User: The target is the TRUD domain of tRNA pseudouridine synthase D from Photobacterium profundum: GVPNYFGQQRFGHGGNNVIKARSWGNDEFRLRDKSKRSFYLSAARSWLFNMVLSTRIEQGSVNSLMVGDCLQNAGEDNCFLAESITEELQASIDKGLVNITAPLVGDNALPTAADAEAFELAIIANEPSLLKLICDNRMRHERRTLLLK

The starting binder is a nanobody: EVQLLESGGGEVQPGGSLRLSCAASGFTFSDYAMSWYRQAPGKQREWVSTIMISGTTIYAESVKGRFTISRDNAKNTLYLQMSSLRAEDTAVYYCAKKKGNGGYPVTRGPPYYWGQGTLVTVKP

A model of the two together, with the target as the first chain:
Amino acid sequence: GVPNYFGQQRFGHGGNNVIKARSWGNDEFRLRDKSKRSFYLSAARSWLFNMVLSTRIEQGSVNSLMVGDCLQNAGEDNCFLAESITEELQASIDKGLVNITAPLVGDNALPTAADAEAFELAIIANEPSLLKLICDNRMRHERRTLLLK
Amino acid sequence: EVQLLESGGGEVQPGGSLRLSCAASGFTFSDYAMSWYRQAPGKQREWVSTIMISGTTIYAESVKGRFTISRDNAKNTLYLQMSSLRAEDTAVYYCAKKKGNGGYPVTRGPPYYWGQGTLVTVKP
């Protein structure tokens, strides 16, 4: 599988959509245009996902299960937690039958637990302006697989 | 009662080193990921590093290669070895332990217990 990054188009020239999203989250301007509001919110959430994915790649854990990972059976949207790491579960990951996910952050608690939650929380907490923007706009939490088949 | 007590802060010259410690009590230390955060004057508290239950470590980009987080589960102690210190590292450093099992919206900020902090000053 390949890393399931959001591409550069999502973020605009020079990452400008993320820069604008941070500025908007800091109340540095008011934004009335519904299309731009939608696009900057999408950029914010996509950026946070990409940061979590990048960190898992750097750690070598993009395909290695962590306790508390939010997992999806291939072809399903429902998540279940990795309460423990077993050879059987890791083999299902290796075969692409089960997918590890990362957050499209919303105004809800992370569904992950233990080490996976600590990992995700640490990384996304470095973007307080984006988190405030997400909260102010009541975005729903969603999951996205780390790898494409 | 969860207690986190940081120590080891002080003044240091640029390029110098310090080792911070955090004595933990009131919970089963080895069952939790532990983090360091820091807060410079006039700035928001920012994440520095986390050590997982598994022992895996992750670092903020600004400190990678200069700081090393570690833990001693037998002594219930978290450490931060800081080297190649720079003026921008000047801050109060906090040991952090996550509260409870989820249920907190991420957007309300990290749901942590905090220590009182230890001041690190890197001279100009």

Where does it sit?

Advisor: Mainly along a target helix. The binder's CDR2 loop meets target Asp115, Ala118 and Phe119, plus Gln59, while CDR3 reaches target Glu117, Leu110, Leu121 and Leu131. Numbering is sequential along each chain, without an antibody scheme. All structures and binding outcomes here are computed, not measured.

User: With the start as our baseline, could the binder edits Gly102His and Thr107Trp boost binding?

Advisor: No, they likely reduce it. In CDR3, Thr107 hydrogen-bonds to target Asp107 and rests against Leu131 and Cys135, whereas tryptophan keeps only Cys135. Its bulk may also dislodge binder Val106, which leaves target Leu110 and Leu121. Position 102 grazes target Glu117 either way, and neither edit is tested alone.

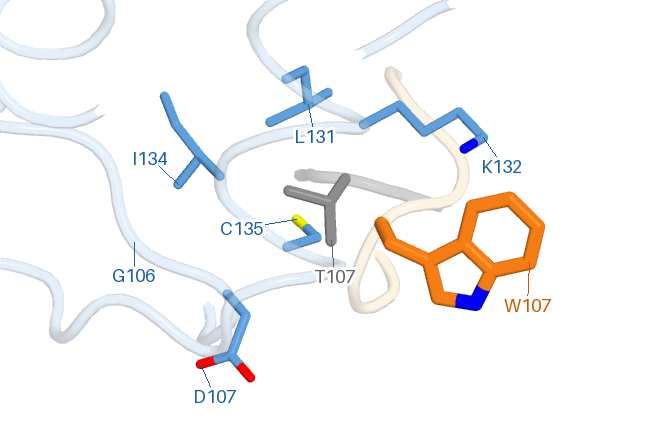
Thr107Trp near target Asp107, Leu131 and Cys135, with the old side chain gray, the new one orange and target residues blue. These views use one predicted model apiece and draw its polar contacts as dashes; some don't hold up in repeat predictions, and the text doesn't count them.

User: Would a variant with Pro110Asn and Tyr112Phe be preferred over the baseline?

Advisor: No, the baseline is predicted to bind far better. The variant has no reliable placement, although Pro110 has no steady target contact and Tyr112 only brushes target Leu121. Contacts don't explain this; perhaps these residues help shape CDR3.

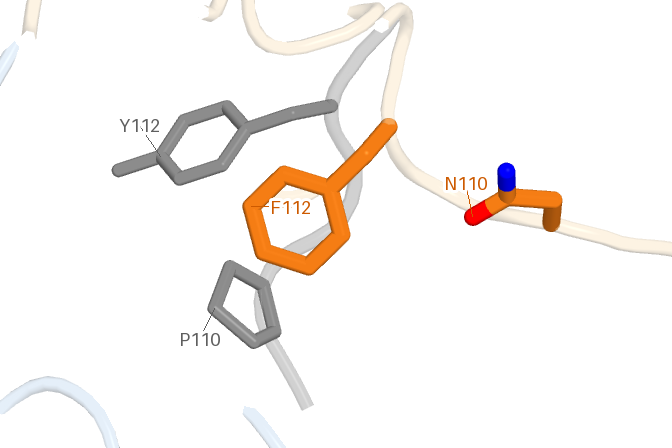
Pro110Asn and Tyr112Phe, with the old binder overlaid on the new pose and no target residue close enough to draw.

User: Is binding lower or higher after Val106Ile?

Advisor: Neither; it is predicted to be essentially the same. The larger CDR3 side chain keeps target Leu110 and Leu121 and trades Leu131 for Ile124, apparently an even exchange of hydrophobic contacts. Valine stays.

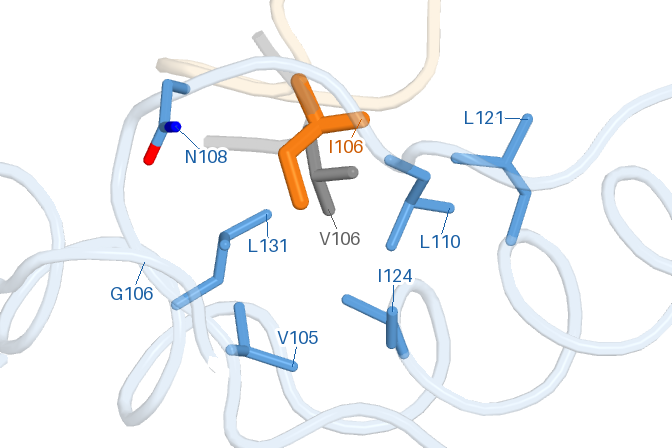
Val106Ile among target Leu110, Leu121, Ile124 and Leu131.

User: Do Thr50Asn and Val106Asn give better affinity?

Advisor: No, far poorer predicted affinity, and no dependable pose. Thr50 in CDR2 only skims target Ala122, while Val106 lies against target leucines. Polar amides may fit badly in these surroundings, but either edit could be responsible.

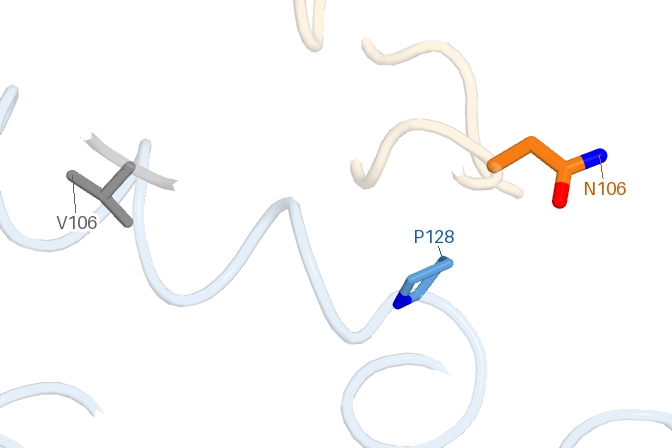
Val106Asn near target Pro128, with the old binder overlaid on the new pose.

User: Would Val106Thr compromise the binder's hold?

Advisor: Unlikely; the modelled hold stays about the same. Threonine largely gives up the target leucines, but the pose shifts and binder Thr107 hydrogen-bonds to the backbone of target Gly106 and Asp107, which may compensate. The baseline is unchanged.

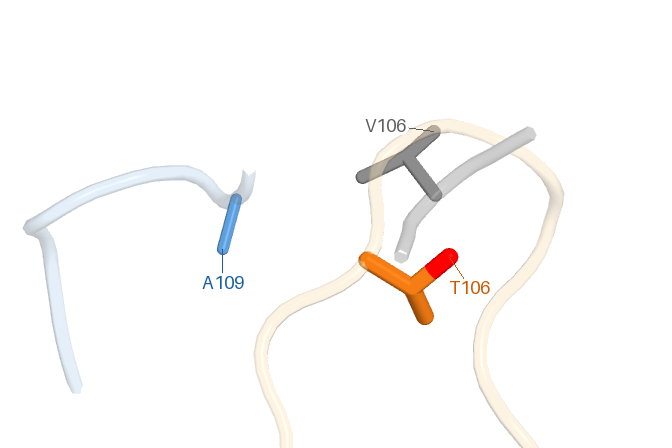
Val106Thr near target Ala109, with the old binder overlaid on the new pose.

User: Could Thr57Glu with Ile58Ser strengthen binding?

Advisor: No, the pair is expected to weaken it. In a different pose, CDR2 position 57 loses its backbone hydrogen bond to target Gln59. Ser58 bonds to target Asp115 in place of isoleucine's packing against Gln59 and Phe119. Lost hydrophobic cover or added negative charge near an acidic surface could each hurt.

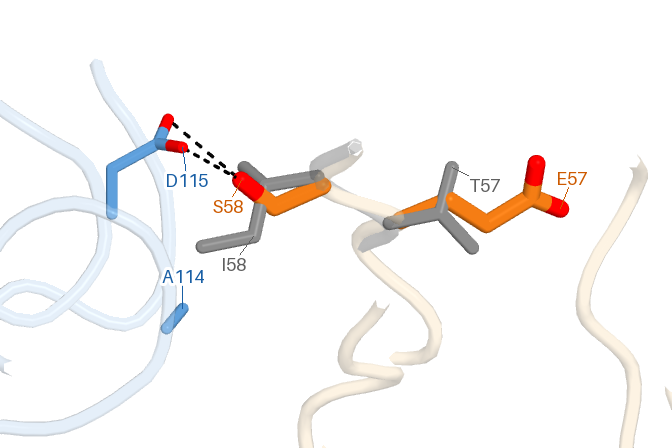
Thr57Glu and Ile58Ser near target Ala114 and Asp115, with the old binder overlaid on the new pose.

User: Would Met52Leu with Pro105Leu be preferred for engaging the target?

Advisor: Yes, it is predicted to bind better and becomes the baseline. Leu52 in CDR2 keeps methionine's contacts with target Asp115, Ala118 and Phe119. Leu105 in CDR3 settles against target Asn108, which proline hardly reaches, and binder Ile58 gains target Ala122. A closer fit is plausible, though this step cannot apportion the credit.

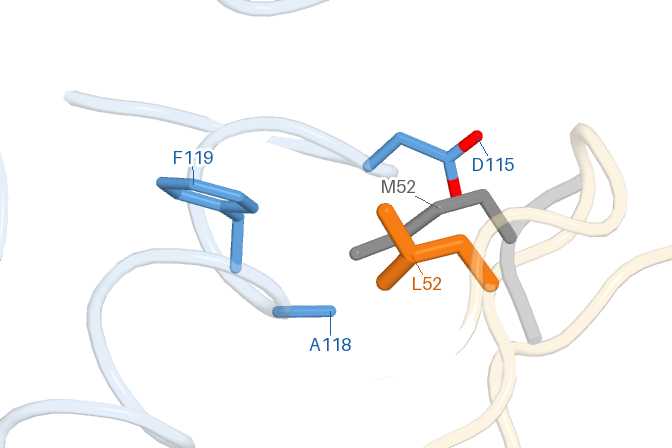
Met52Leu beside target Asp115, Ala118 and Phe119.

User: Is binding lower or higher after Ser54Lys and Lys98Tyr?

Advisor: Far lower, by prediction. CDR2 position 54 keeps its backbone bond to target Asp115. In CDR3, Tyr98 hydrogen-bonds to target Glu117 and meets Leu121, but lysine's salt bridge disappears, as does packing by binder Ile58 on target Ala122 and Leu105 on target Asn108. The ring may disturb the fit, though Lys54 could also contribute.

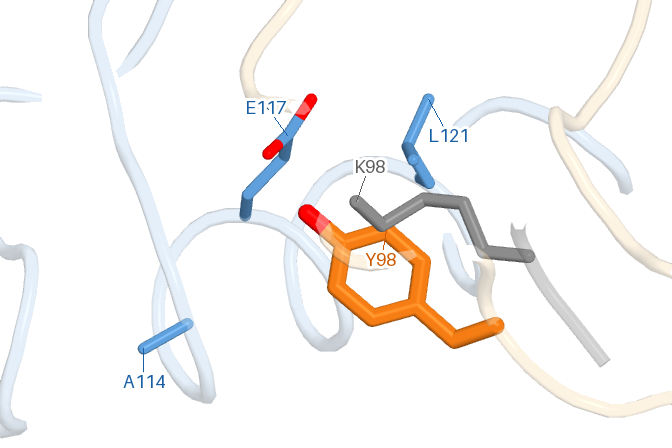
Lys98Tyr beside target Ala114, Glu117 and Leu121.

User: Does Val106Ser give better affinity than the baseline has?

Advisor: Yes, better predicted affinity, so it is carried forward. Serine abandons valine's packing against target Leu110, Leu121 and Ile124 and only grazes Leu131 and Cys135. Meanwhile, binder Lys98 gains packing against target Glu117 and Leu121. A smaller residue may let the rest of CDR3 sit better.

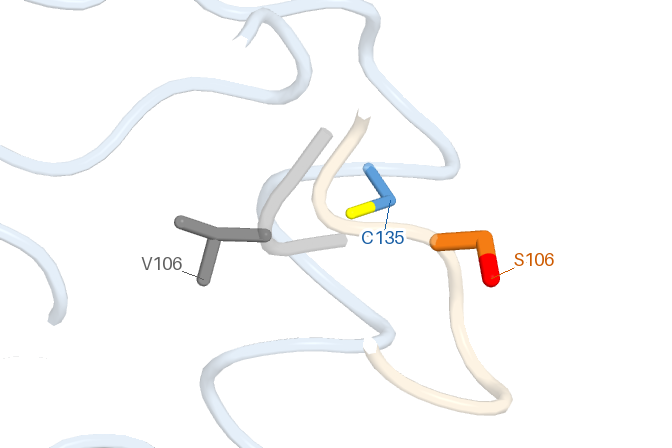
Val106Ser near target Cys135, with the old binder overlaid on the new pose.

User: Would Pro110Ala loosen the hold?

Advisor: Unlikely; the computed hold is about level. Alanine loses proline's contact with target Leu121, but binder Leu105 picks up that residue and target Leu131, possibly offsetting the loss. Proline stays.

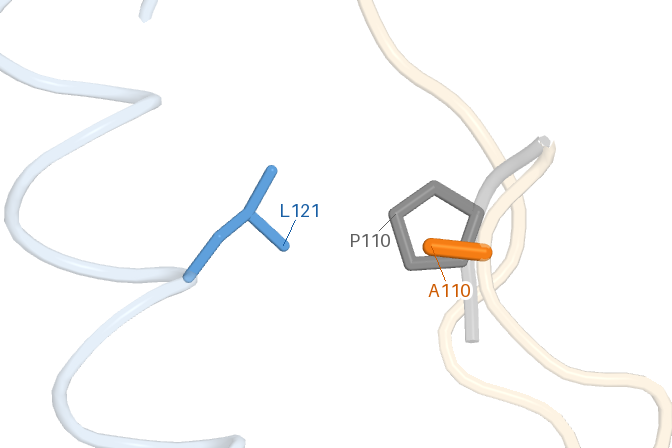
Pro110Ala beside target Leu121.

User: Could Lys98Asn boost binding?

Advisor: No, predicted binding falls. The pose shifts, and asparagine touches target Ala118, giving up the salt bridge to Glu117 and the packing on Leu121. A short, neutral amide seems to replace neither lysine's charge nor its hydrocarbon stem.

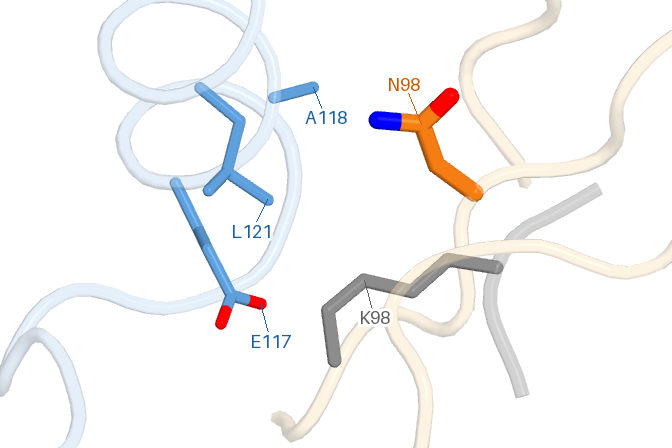
Lys98Asn beside target Glu117, Ala118 and Leu121.

User: Would Gly100Arg with Pro110Ala be preferred over the baseline?

Advisor: No; neither design is predicted to bind better, so the baseline stands. CDR3 position 100 finds no steady partner as glycine or arginine. Ala110 again lets go of target Leu121, while binder Leu105 gains target Leu131.

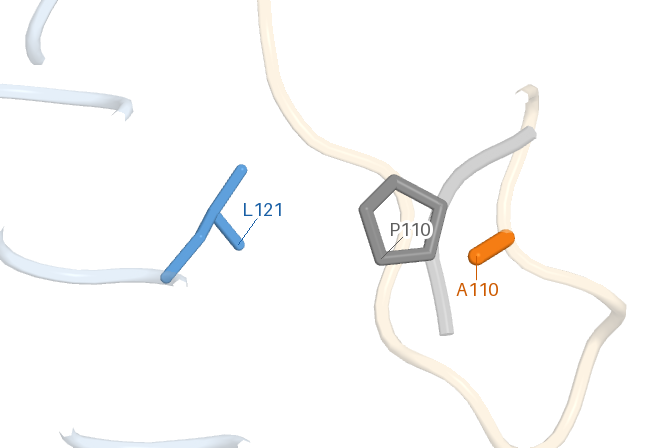
Pro110Ala near target Leu121.

User: Is binding lower or higher after Lys98Val and Pro110Leu?

Advisor: Essentially the same in the predictions, and neither edit is kept. Val98 cannot form the salt bridge but lies against target Glu117, Ala118 and Leu121, while Leu110 spans target Leu121, Ala125 and Leu131. This hydrophobic contact may balance the lost charge pair and CDR2's lost packing on target Phe119.

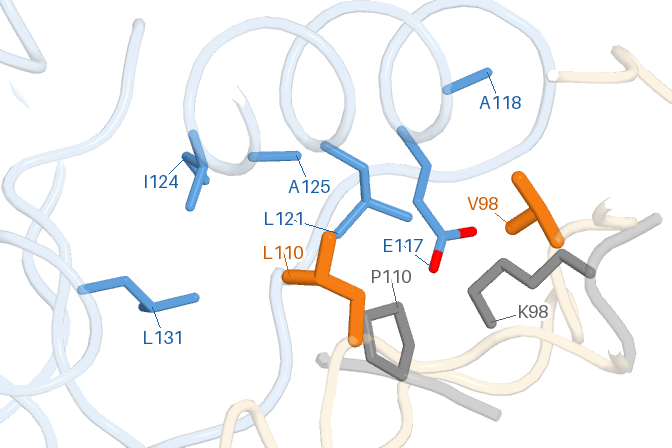
Lys98Val and Pro110Leu among target Glu117, Ala118, Leu121, Ala125 and Leu131.

User: Do Leu52Met and Leu105Pro improve affinity?

Advisor: No, predicted affinity is far poorer, with no trustworthy pose. In the baseline, Leu52 covers target Ala118 and Phe119, while Leu105 touches target Leu110 and bonds backbone to backbone with target Asp107. Proline restricts the backbone and lacks an amide hydrogen, which might matter more now that Val106's packing is gone. Methionine's share is unresolved.

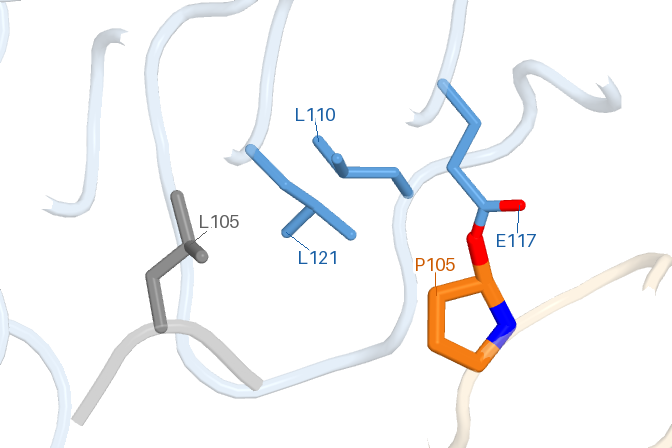
Leu105Pro with target Leu110, Glu117 and Leu121, the old binder overlaid on the new pose.

User: Would Gly100Arg with Pro111Lys compromise the hold?

Advisor: Unlikely; the hold is predicted to tighten, and both edits join the baseline. Neither CDR3 position has a steady target contact before or after, so contacts don't explain the gain. Positive charge may suit this acidic site, or removing proline may relax the loop. Arg100 shows no benefit in its earlier pairing, but Lys111 is never tested alone.

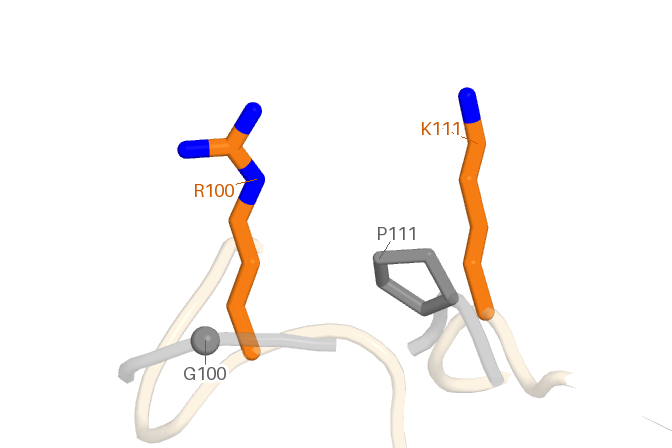
Gly100Arg and Pro111Lys, with no target residue close enough to draw.

User: Could Leu52Met with Gly102Lys strengthen binding?

Advisor: No, predicted binding probably drops, though this is uncertain. Met52 misses target Ala118, Lys102 loses glycine's backbone bond to target Glu117, and binder Lys64 loses its salt bridge to target Glu58. Extra positive charge does not appear to be enough by itself.

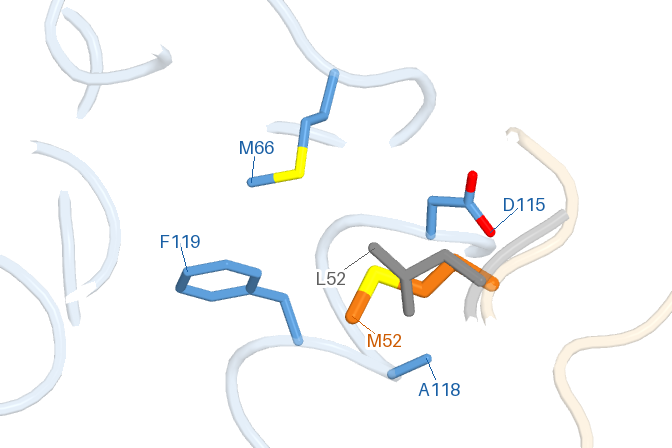
Leu52Met among target Met66, Asp115, Ala118 and Phe119.

User: Would the Asn101Ser variant be preferred?

Advisor: No; the two are expected to bind about equally, so asparagine stays. Ser101 in CDR3 hydrogen-bonds to target Glu117, which asparagine only brushes, but binder Gly102 loses its own bond to that residue. One bond seems simply to replace another.

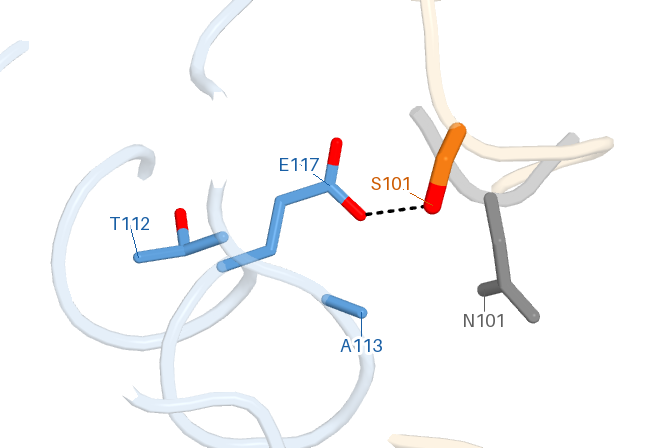
Asn101Ser near target Thr112, Ala113 and Glu117.

User: Is binding lower or higher after Ile53Asn and Thr107Tyr?

Advisor: Probably lower, as modelled, so neither is kept. Asn53 in CDR2 preserves the backbone bond and packing with target Asp115. Tyr107 leans on target Lys132, where threonine only skims Lys132, Cys135 and Asp136. These contacts offer no clear reason for a decline.

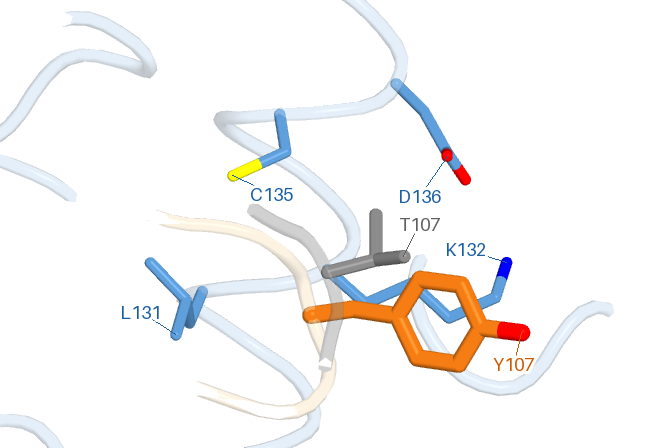
Thr107Tyr beside target Leu131, Lys132, Cys135 and Asp136.

User: Which design comes out best overall?

Advisor: The one carrying Met52Leu, Gly100Arg, Pro105Leu, Val106Ser and Pro111Lys, predicted to bind far better than the start: EVQLLESGGGEVQPGGSLRLSCAASGFTFSDYAMSWYRQAPGKQREWVSTILISGTTIYAESVKGRFTISRDNAKNTLYLQMSSLRAEDTAVYYCAKKKRNGGYLSTRGPKYYWGQGTLVTVKP

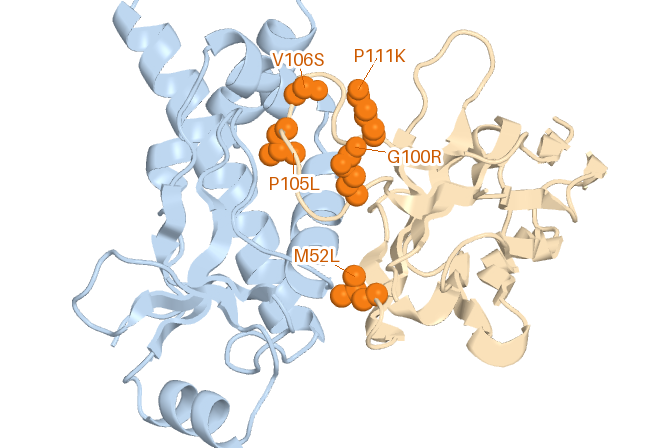
The final complex, with the target pale blue, the binder pale orange and side chains that differ from the start as orange spheres.

User: What does this target want from a binder?

Advisor: The predictions favor hydrophobic cover along the target helix, with polar anchors around it. Binder Trp47, Leu52 and Ile58 together cover target Ala118, Phe119, Ala122 and Ala125. The binder's backbone at 53 and 54 bonds to target Asp115, and at 57 to target Gln59, while framework Lys64 pairs with target Glu58. Binder Lys98 supplies both a charge for target Glu117 and a stem for Leu121; valine matches it only in a variant that also has Leu110.

Elsewhere in CDR3, they favor glycine at 102, leucine at 105 against target Leu110, and a small serine at 106 alongside Leu52 and Leu105. The Arg100 and Lys111 pair is favored despite lacking steady contacts.

They disfavor asparagine at binder position 98. From paired edits only, they also caution against tyrosine at 98, bulky aromatics at 107, asparagine at 106, glutamate and serine at 57 and 58, and Pro110Asn with Tyr112Phe.